Engineer: The target is a DUF6916 domain-containing protein from Sphingomonas: MTDTQPLPRQIKIEEFLPLVDKTFEVHCDPRNVHLTLIKAIPGRQRAFDDRPPFTLIFHSTPDILLVDGLYVMKSAGFGPDSIFIAPTVAAPGAAPGYYYQAVFN

The starting binder is a nanobody: QVQLQESGGGLVQAGGSLRLSCAAAGRISSVNVFGWFRQAPGKEREFVGTMSWSSGRAYYADSVKGRFIISRDNAKNTVYLQMNSLKPEDTAVYYCAALKGNLVLLNEYDYWGQGTQVTVSS

Folding the sequences together gives this model.
């Protein structure tokens, strides 16, 4: 039993769909901050029995910038779980602040 | 402890270029992020740009995007700010800052340099 490493939890897009437009608490040093999940985008369907890929887009107000990295994140009904996010370009006409993507393959 | 020393400031004509250096000493391995800030007389300190030390990715304030470039020299533990197409509005004391954490809040960095003056004449 102790010699077996469990597989990482498979995080699925369905966990995020009800959380679009909701805030996520993000564990940061020196203090936690909030990002808003603004999109959950299904990726191209591949192998039938694999987790379908997807991309999340998060937004922060202009006073907060997170560098790329692995962050513990939680919201109602999600987490705490680790998600890798990286800053990405804002869509034209987007609200002020910074945008981040999390890519799940 | 990390010590930061800026250099390379000076007087430059509008449209000109200048490169600032930030030499870092001490426990550099504890630093995750380097940043550049500036403060003009009578104004609050303003974020200019930041760089993740591990990835080398840089992120810039809108007012300097496309004109300023942050780079590094790992062998010299030095971060650079290349400032191009300078405007009189860029006149300020420029500060280098270092952060152990991963949250880039303006003016909440752990270590700060003493600043170097940049003056852009019209």
């Amino acid at each position: 039993m102790t010699d077996t490493q469990p597989l990482p939890r498979q995080i699925k897009i369905e966990e995020f769909l009800p959380l679009v437009d909701k805030t996520f608490e993000v564990h940061c040093d020196p203090r936690n901050v909030h990002l808003t999940l603004i999109k959950a985008i299904p990726g191209r369907q591949r192998a039938f029995d694999d987790r379908p890929p997807f991309t999340l887009i998060f937004h922060s107000t202009p006073d907060i910038l997170l560098v790329d990295g692995l962050y513990v994140m939680k919201s109602a009904g999600f987490g705490p779980d680790s998600i890798f996010i990286a800053p990405t370009v804002a869509a034209p006409g987007a609200a002020p602040g910074y945008y981040y993507q999390a890519v799940f393959n | 402890q990390v010590q930061l020393q800026e250099s390379g400031g000076g007087l430059v004509q509008a449209g000109g270029s200048l490169r600032l250096s930030c030499a870092a000493a001490g426990r550099i391995s504890s630093v995750n992020v380097f940043g550049w800030f500036r403060q003009a007389p009578g104004k609050e300190r303003e974020f200019v740009g930041t760089m993740s030390w591990s990835s080398g990715r840089a992120y810039y304030a809108d007012s300097v995007k496309g004109r300023f470039i942050i780079s590094r020299d790992n062998a010299k533990n030095t971060v650079y700010l290349q400032m191009n197409s300078l405007k009189p509005e860029d006149t300020a004391v420029y500060y280098c800052a270092a952060l152990k954490g991963n949250l880039v809040l303006l003016n909440e960095y752990d270590y700060w340099g003493q600043g170097t003056q940049v003056t852009v004449s019209s």

With each chain numbered sequentially, where do they meet?

Analyst: Mainly at the target's loops Cys28 to Arg31 and Pro62 to Asp68, with Tyr71 and Pro87 alongside. The binder's CDR3 reaches both loops, while CDR2 meets target Leu65, Asp68 and Pro87. All structures and effects here come from comparing computed models, not from measurement.

Engineer: Binder Asn102, in CDR3, hydrogen-bonds to the target's Asp29 backbone and rests against Tyr71. Does N102D enhance predicted binding?

Analyst: Yes, greatly, and this becomes the working design. Asp102 keeps those contacts, meets target Cys28 and adds backbone hydrogen bonds with Asp29 and Val67, though binder Glu108 loses its salt bridge to target Arg31. The carboxylate may be a better hydrogen-bond acceptor here, seating the loop more closely.

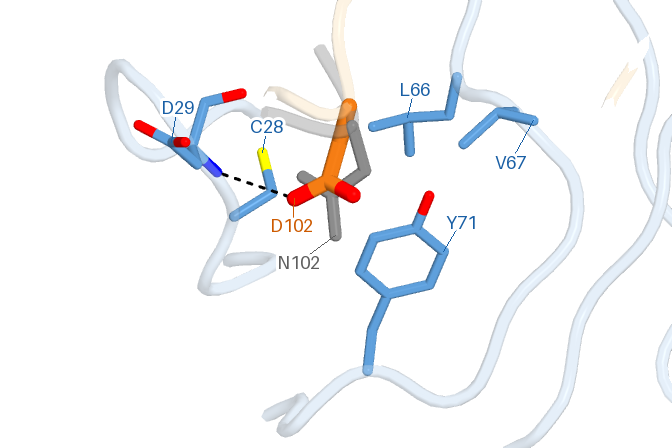
N102D, with the old side chain gray, the new one orange, and target residues including Asp29, Val67 and Tyr71 blue. Dashes in these pictures mark polar contacts in a single prediction; only those that persist from model to model count as bonds in the text.

Engineer: Ser52, in CDR2, hydrogen-bonds to target Asp68. Val104, in CDR3, touches target Val67 and Leu65, pairing with the latter's backbone. How do S52K and V104A together affect the computed favourability of binding?

Analyst: It goes up, so both carry forward. Lys52 lies against target Asp68 and bonds to its backbone, while Ala104 gives up only Val67. The Glu108 salt bridge returns, but binder Ser55 loses its bond to Asp68. This pairing cannot separate the two contributions.

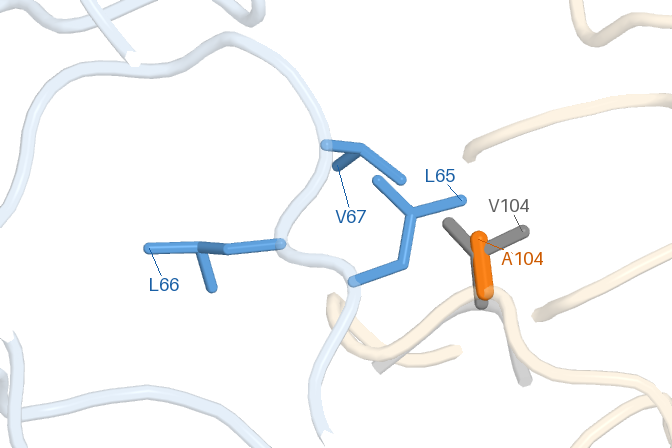
V104A beside target Leu65, Leu66 and Val67.

Engineer: Asp102 bonds to the target's backbone at Asp29 and Val67. Could D102Y give a tighter modelled hold?

Analyst: No, a much looser one, with no reliable placement of the binder. A ring is probably too bulky between the target's loops. Asp102 stays.

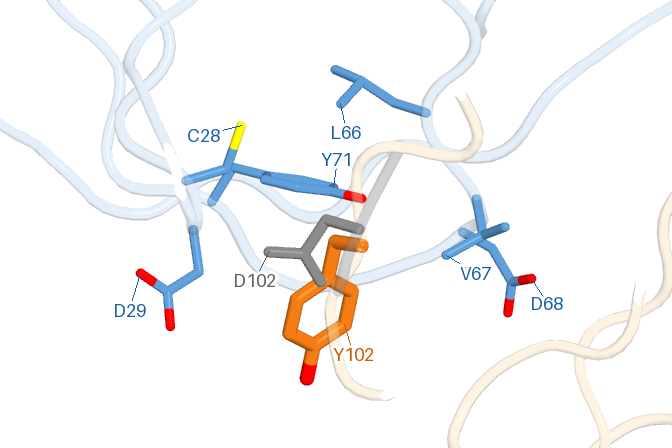
D102Y near target Cys28, Asp29, Val67 and Tyr71.

Engineer: In CDR3, Leu103 nestles among target Cys28, Pro30, Arg31, Val33 and Leu66, and Leu105 covers Asp63 to Leu65 and Tyr98. Is predicted binding enhanced by L103Y with L105I?

Analyst: No, it is sharply diminished, and the binding arrangement becomes uncertain. Tyrosine may overfill its hollow, or isoleucine's branching may fit poorly. Both leucines stay.

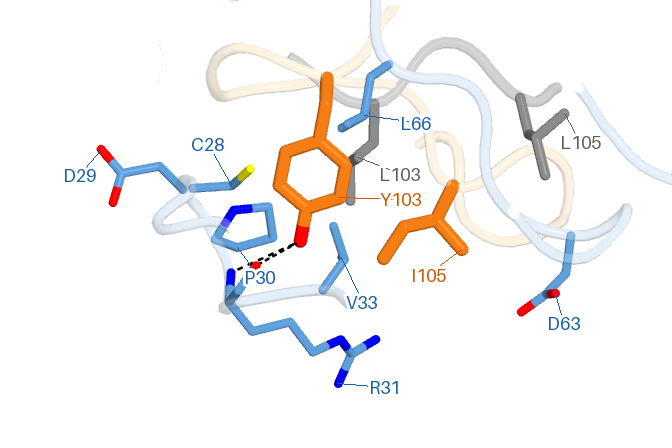
L103Y and L105I with target Pro30, Val33, Asp63 and Leu66.

Engineer: Arg57, in CDR2, leans on target Asp68. What does R57Y do to computed favourability?

Analyst: It rises, and Tyr57 joins the working design. The ring keeps Asp68, reaches target Ala86 and Pro87, and hydrogen-bonds to the Pro87 backbone. Binder Ser55 also regains Asp68. A flat ring with a hydroxyl seems to suit this surface better than a flexible, charged chain.

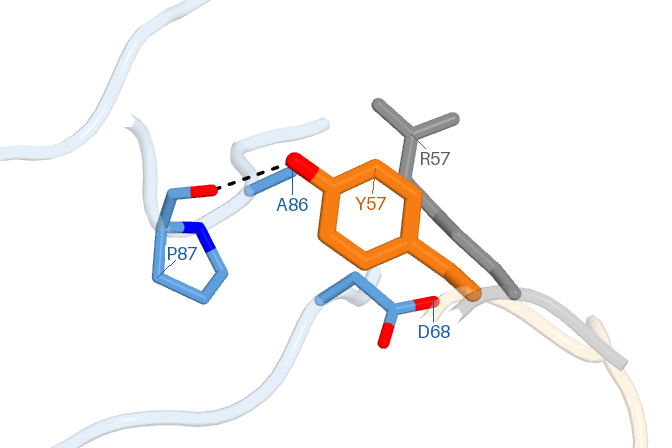
R57Y beside target Asp68, Ala86 and Pro87.

Engineer: Back at Asp102, which touches target Cys28, Asp29 and Tyr71, might D102S tighten the predicted hold?

Analyst: No, it loosens greatly, so aspartate remains. Serine keeps the backbone pairing but loses the additional bond to Asp29 and the packing on Cys28 and Asp29. Being small and polar is apparently not enough.

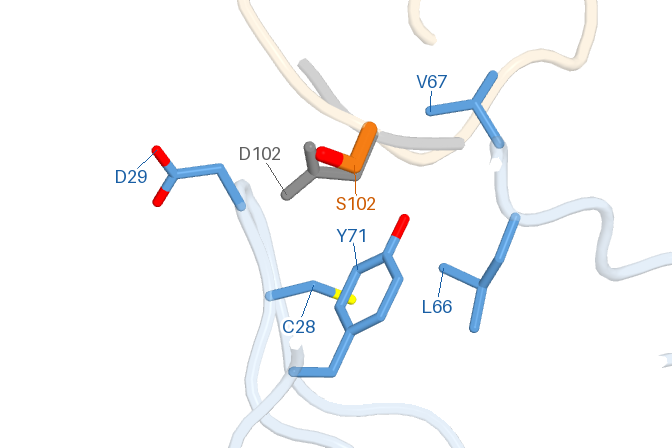
D102S near target Cys28, Asp29, Val67 and Tyr71.

Engineer: D102G removes that side chain from beside target Asp29 altogether. Is modelled binding enhanced?

Analyst: No, it is heavily diminished, no dependable complex emerges, and Asp102 stays. Glycine probably costs both an anchor and some loop rigidity.

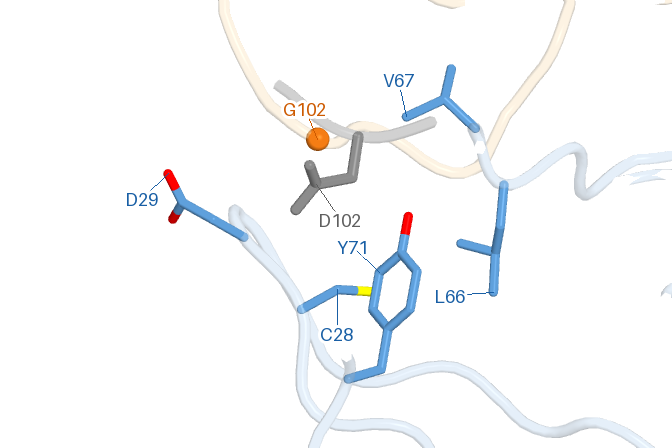
D102G with target Cys28, Asp29 and Tyr71.

Engineer: Tyr59, in CDR2, spans target Leu65, Pro87, Thr88 and Tyr98, while Leu105 covers Asp63 to Leu65 and Tyr98. How do Y59E and L105T affect predicted favourability?

Analyst: It falls steeply, and neither is kept. Glu59 retains just target Leu65 and Tyr98, Thr105 just Ile64, and binder Tyr57 loses its hydrogen bond. Both changes shrink the nonpolar cover over this patch, so either could be responsible.

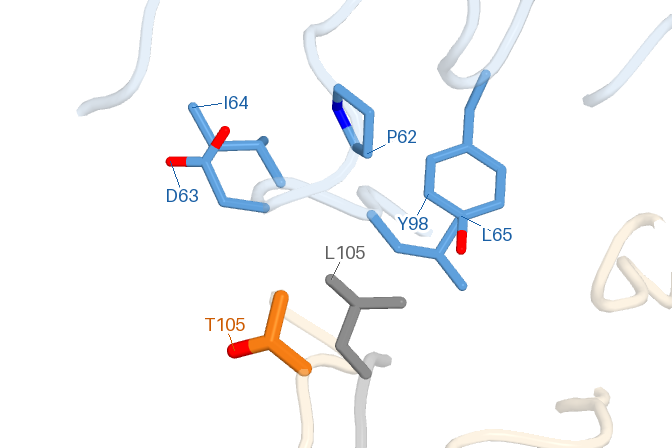
L105T beside target Asp63, Ile64, Leu65 and Tyr98.

Engineer: Ala104 touches target Leu65 and pairs with its backbone. Could restoring valine, A104V, give a tighter computed hold?

Analyst: No, a far looser one, so alanine stays. Valine regains target Val67, while binder Tyr57 slips off target Ala86. Those contacts hardly explain so large a drop, but the extra bulk may shift how the binder sits. It suggests alanine contributed to the earlier paired gain.

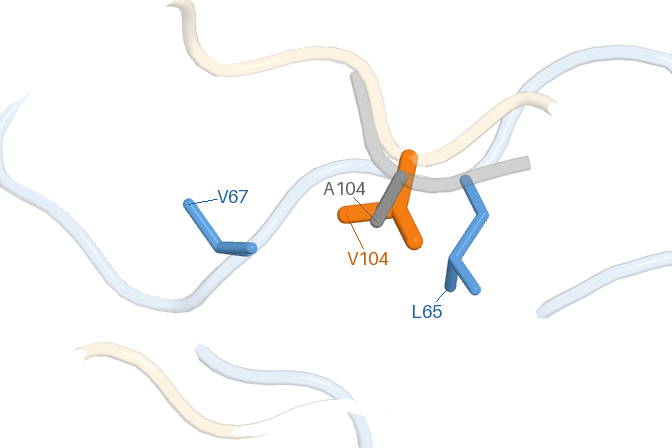
A104V next to target Leu65 and Val67.

Engineer: Tyr59 covers the target's Leu65 and Pro87 patch, and Asp102 bonds to Asp29 and Val67. Does Y59V with D102M enhance predicted binding?

Analyst: No, it is much diminished, and both are dropped. Val59 loses target Thr88. Met102 trades its bonds to Asp29 and Val67 for one to Tyr71, and binder Leu103 and Leu105 shed contacts. CDR3 appears displaced, though the blame cannot be divided.

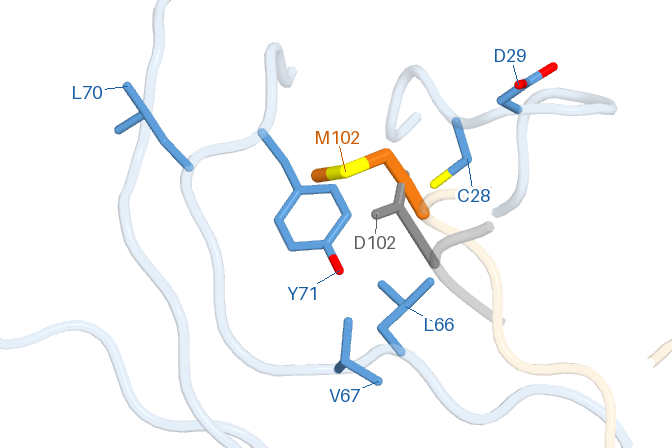
D102M among target Asp29, Val67 and Tyr71.

Engineer: Lys52 lies along target Asp68 and bonds to its backbone. How does computed favourability respond to K52R?

Analyst: It is essentially unaffected, so lysine stays. Arginine adds a salt bridge to target Asp68 and a hydrogen bond to Tyr71. The cost of shedding water and immobilising the side chain may offset them.

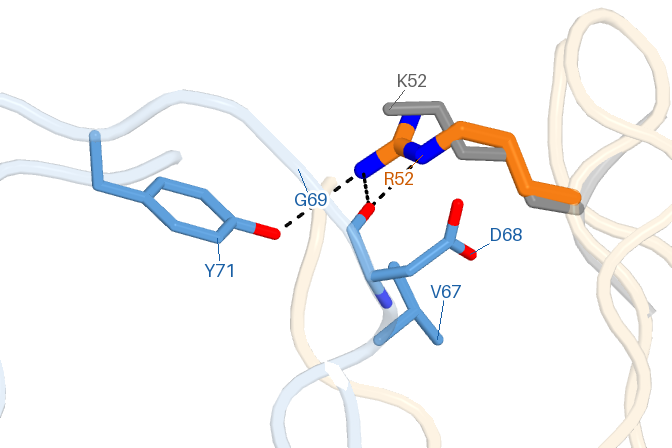
K52R beside target Asp68 and Tyr71.

Engineer: Tyr57 bonds to the target's Pro87 backbone, and Tyr59 spreads from Leu65 to Tyr98. Could Y57W with Y59E tighten the modelled hold?

Analyst: No, it slackens greatly, and both tyrosines remain. Trp57 only grazes target Asp68 and Pro87, Glu59 keeps just Leu65, and binder Ser55 loses Asp68. Tryptophan lacks the hydroxyl and glutamate the ring, so both may matter.

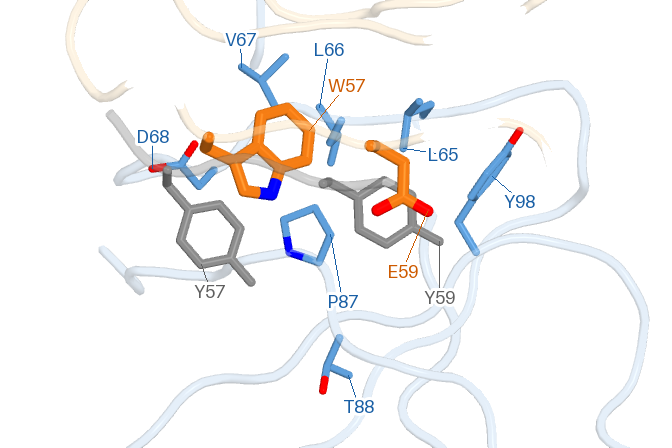
Y57W and Y59E with target Leu65, Asp68, Pro87 and Tyr98.

Engineer: Tyr57 rests on target Ala86 and Pro87, and Leu103 sits between Pro30 and Leu66. Do Y57H and L103E enhance predicted binding?

Analyst: No, it is severely diminished, without a trustworthy placement, and neither is kept. Burying a charge in the largely nonpolar hollow is a plausible cause, but the shorter histidine could contribute.

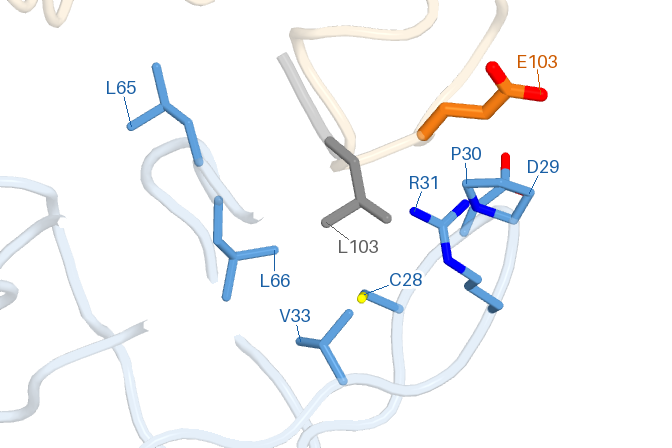
L103E, laid onto the earlier design's pose, with target Pro30, Val33 and Leu66.

Engineer: Gly101, in CDR3, just brushes target Asp29. What happens to computed favourability if G101A accompanies Y57R, which replaces the ring on target Pro87?

Analyst: It drops sharply, the complex is poorly defined, and both are discarded. An earlier working design carried Arg57 and differed from this one only in having Gly101, which points to the alanine. The loop may need a bend that glycine makes easily.

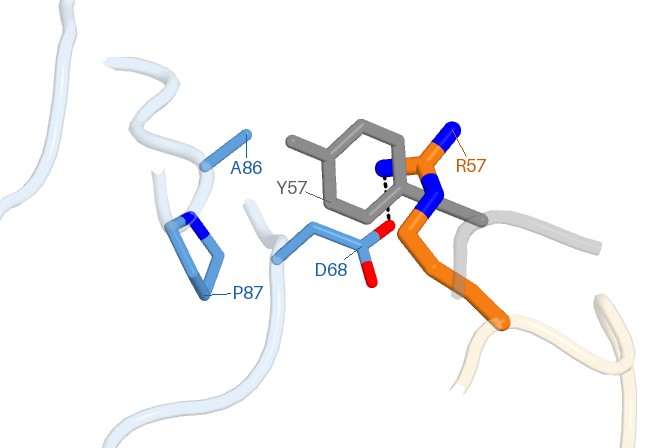
Y57R near target Asp68, Ala86 and Pro87.

Engineer: Asp102 sits against target Cys28, Asp29 and Tyr71. Could D102I bring a tighter predicted hold?

Analyst: No, a far looser one, with no convincing docked arrangement, so aspartate stays. Isoleucine's branched, nonpolar side chain cannot hydrogen-bond and may crowd the backbone pairing.

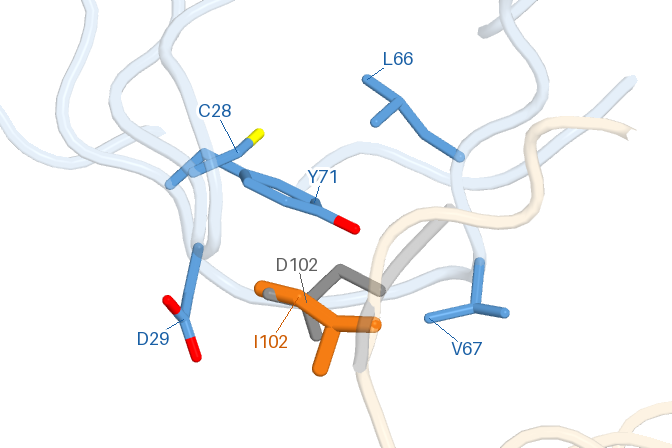
D102I beside target Asp29, Val67 and Tyr71.

Engineer: Gly101 makes only slight contact with target Asp29. Is modelled binding enhanced by G101S?

Analyst: No, it is strongly diminished, and glycine remains. Serine merely skims target Asp29 and Pro30, and binder Leu105 loses target Tyr98. As with alanine, altered loop shape is a likelier explanation than direct contacts.

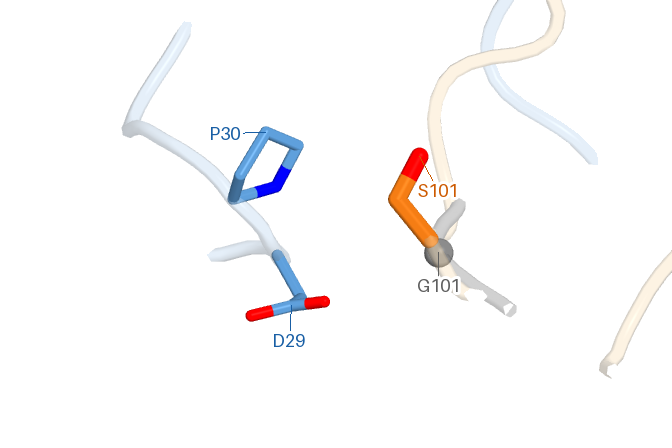
G101S next to target Asp29 and Pro30.

Engineer: Tyr59 touches target Leu65, Pro87, Thr88 and Tyr98, and Asp102 bonds to Asp29 and Val67. How does Y59S with D102S affect predicted favourability?

Analyst: It goes far down, and neither carries forward. Ser59 keeps only target Leu65, and Ser102 no longer bonds to Asp29. D102S alone already does great harm, so the cost of Y59S is unclear.

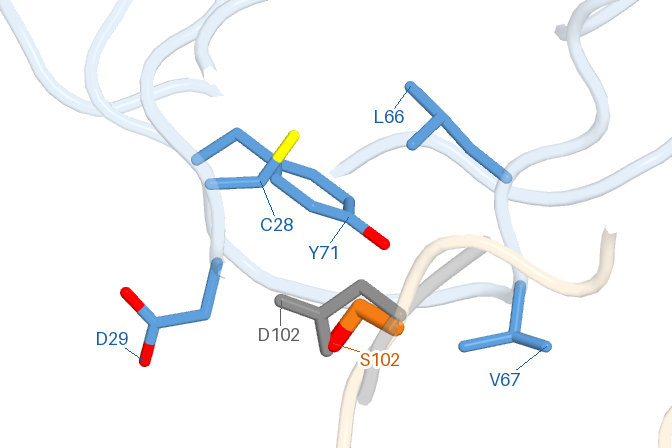
D102S with target Cys28, Asp29, Val67 and Tyr71.

Engineer: Asn32, in CDR1, lightly touches target Val67. Could N32V give a tighter computed hold?

Analyst: No, a much looser one, so asparagine stays. Valine makes no consistent target contact. So small a loss doesn't explain the result; asparagine may support the binder's own loops.

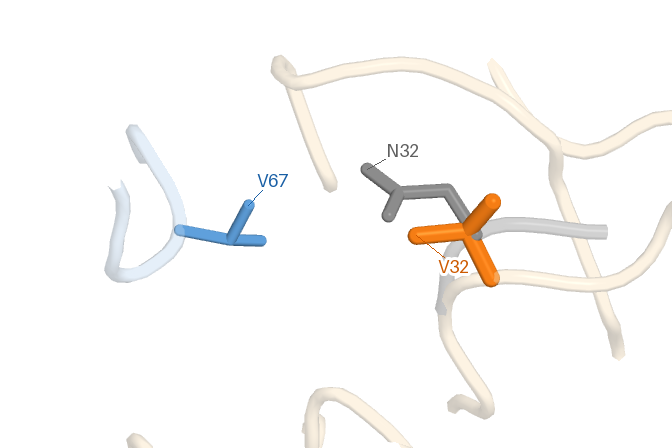
N32V near target Val67.

Engineer: Which design is best overall?

Analyst: The one carrying N102D, S52K, V104A and R57Y, with a confidently modelled interface and far better predicted binding than the start: QVQLQESGGGLVQAGGSLRLSCAAAGRISSVNVFGWFRQAPGKEREFVGTMKWSSGYAYYADSVKGRFIISRDNAKNTVYLQMNSLKPEDTAVYYCAALKGDLALLNEYDYWGQGTQVTVSS

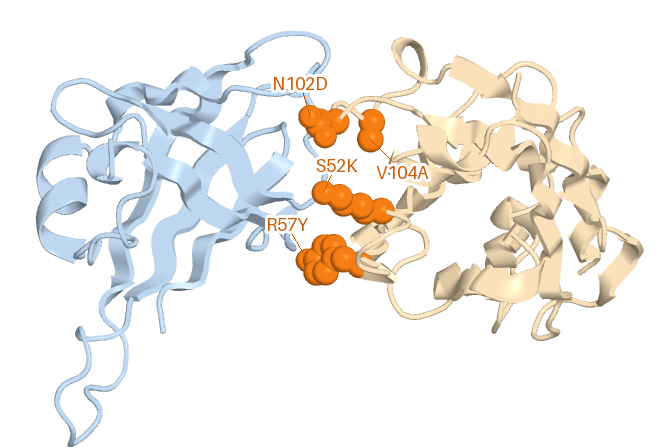
The final complex, with the target pale blue, the binder pale orange and the changed side chains as orange spheres.

Engineer: What does this target want from a binder?

Analyst: The predictions favour a closely fitted CDR3: glycine at 101, aspartate at 102 against the target's Asp29 backbone, and a small alanine at 104 pairing with target Leu65. In CDR2 they favour lysine or arginine at 52 beside target Asp68, and tyrosine at 57 reaching target Pro87. Binder Leu103, Leu105 and Tyr59 provide broad nonpolar cover and look worth keeping, though none is changed alone. The predictions argue against extra bulk at 101 or 104, replacing Asp102, valine at 32, and charged or small polar residues on the nonpolar patches.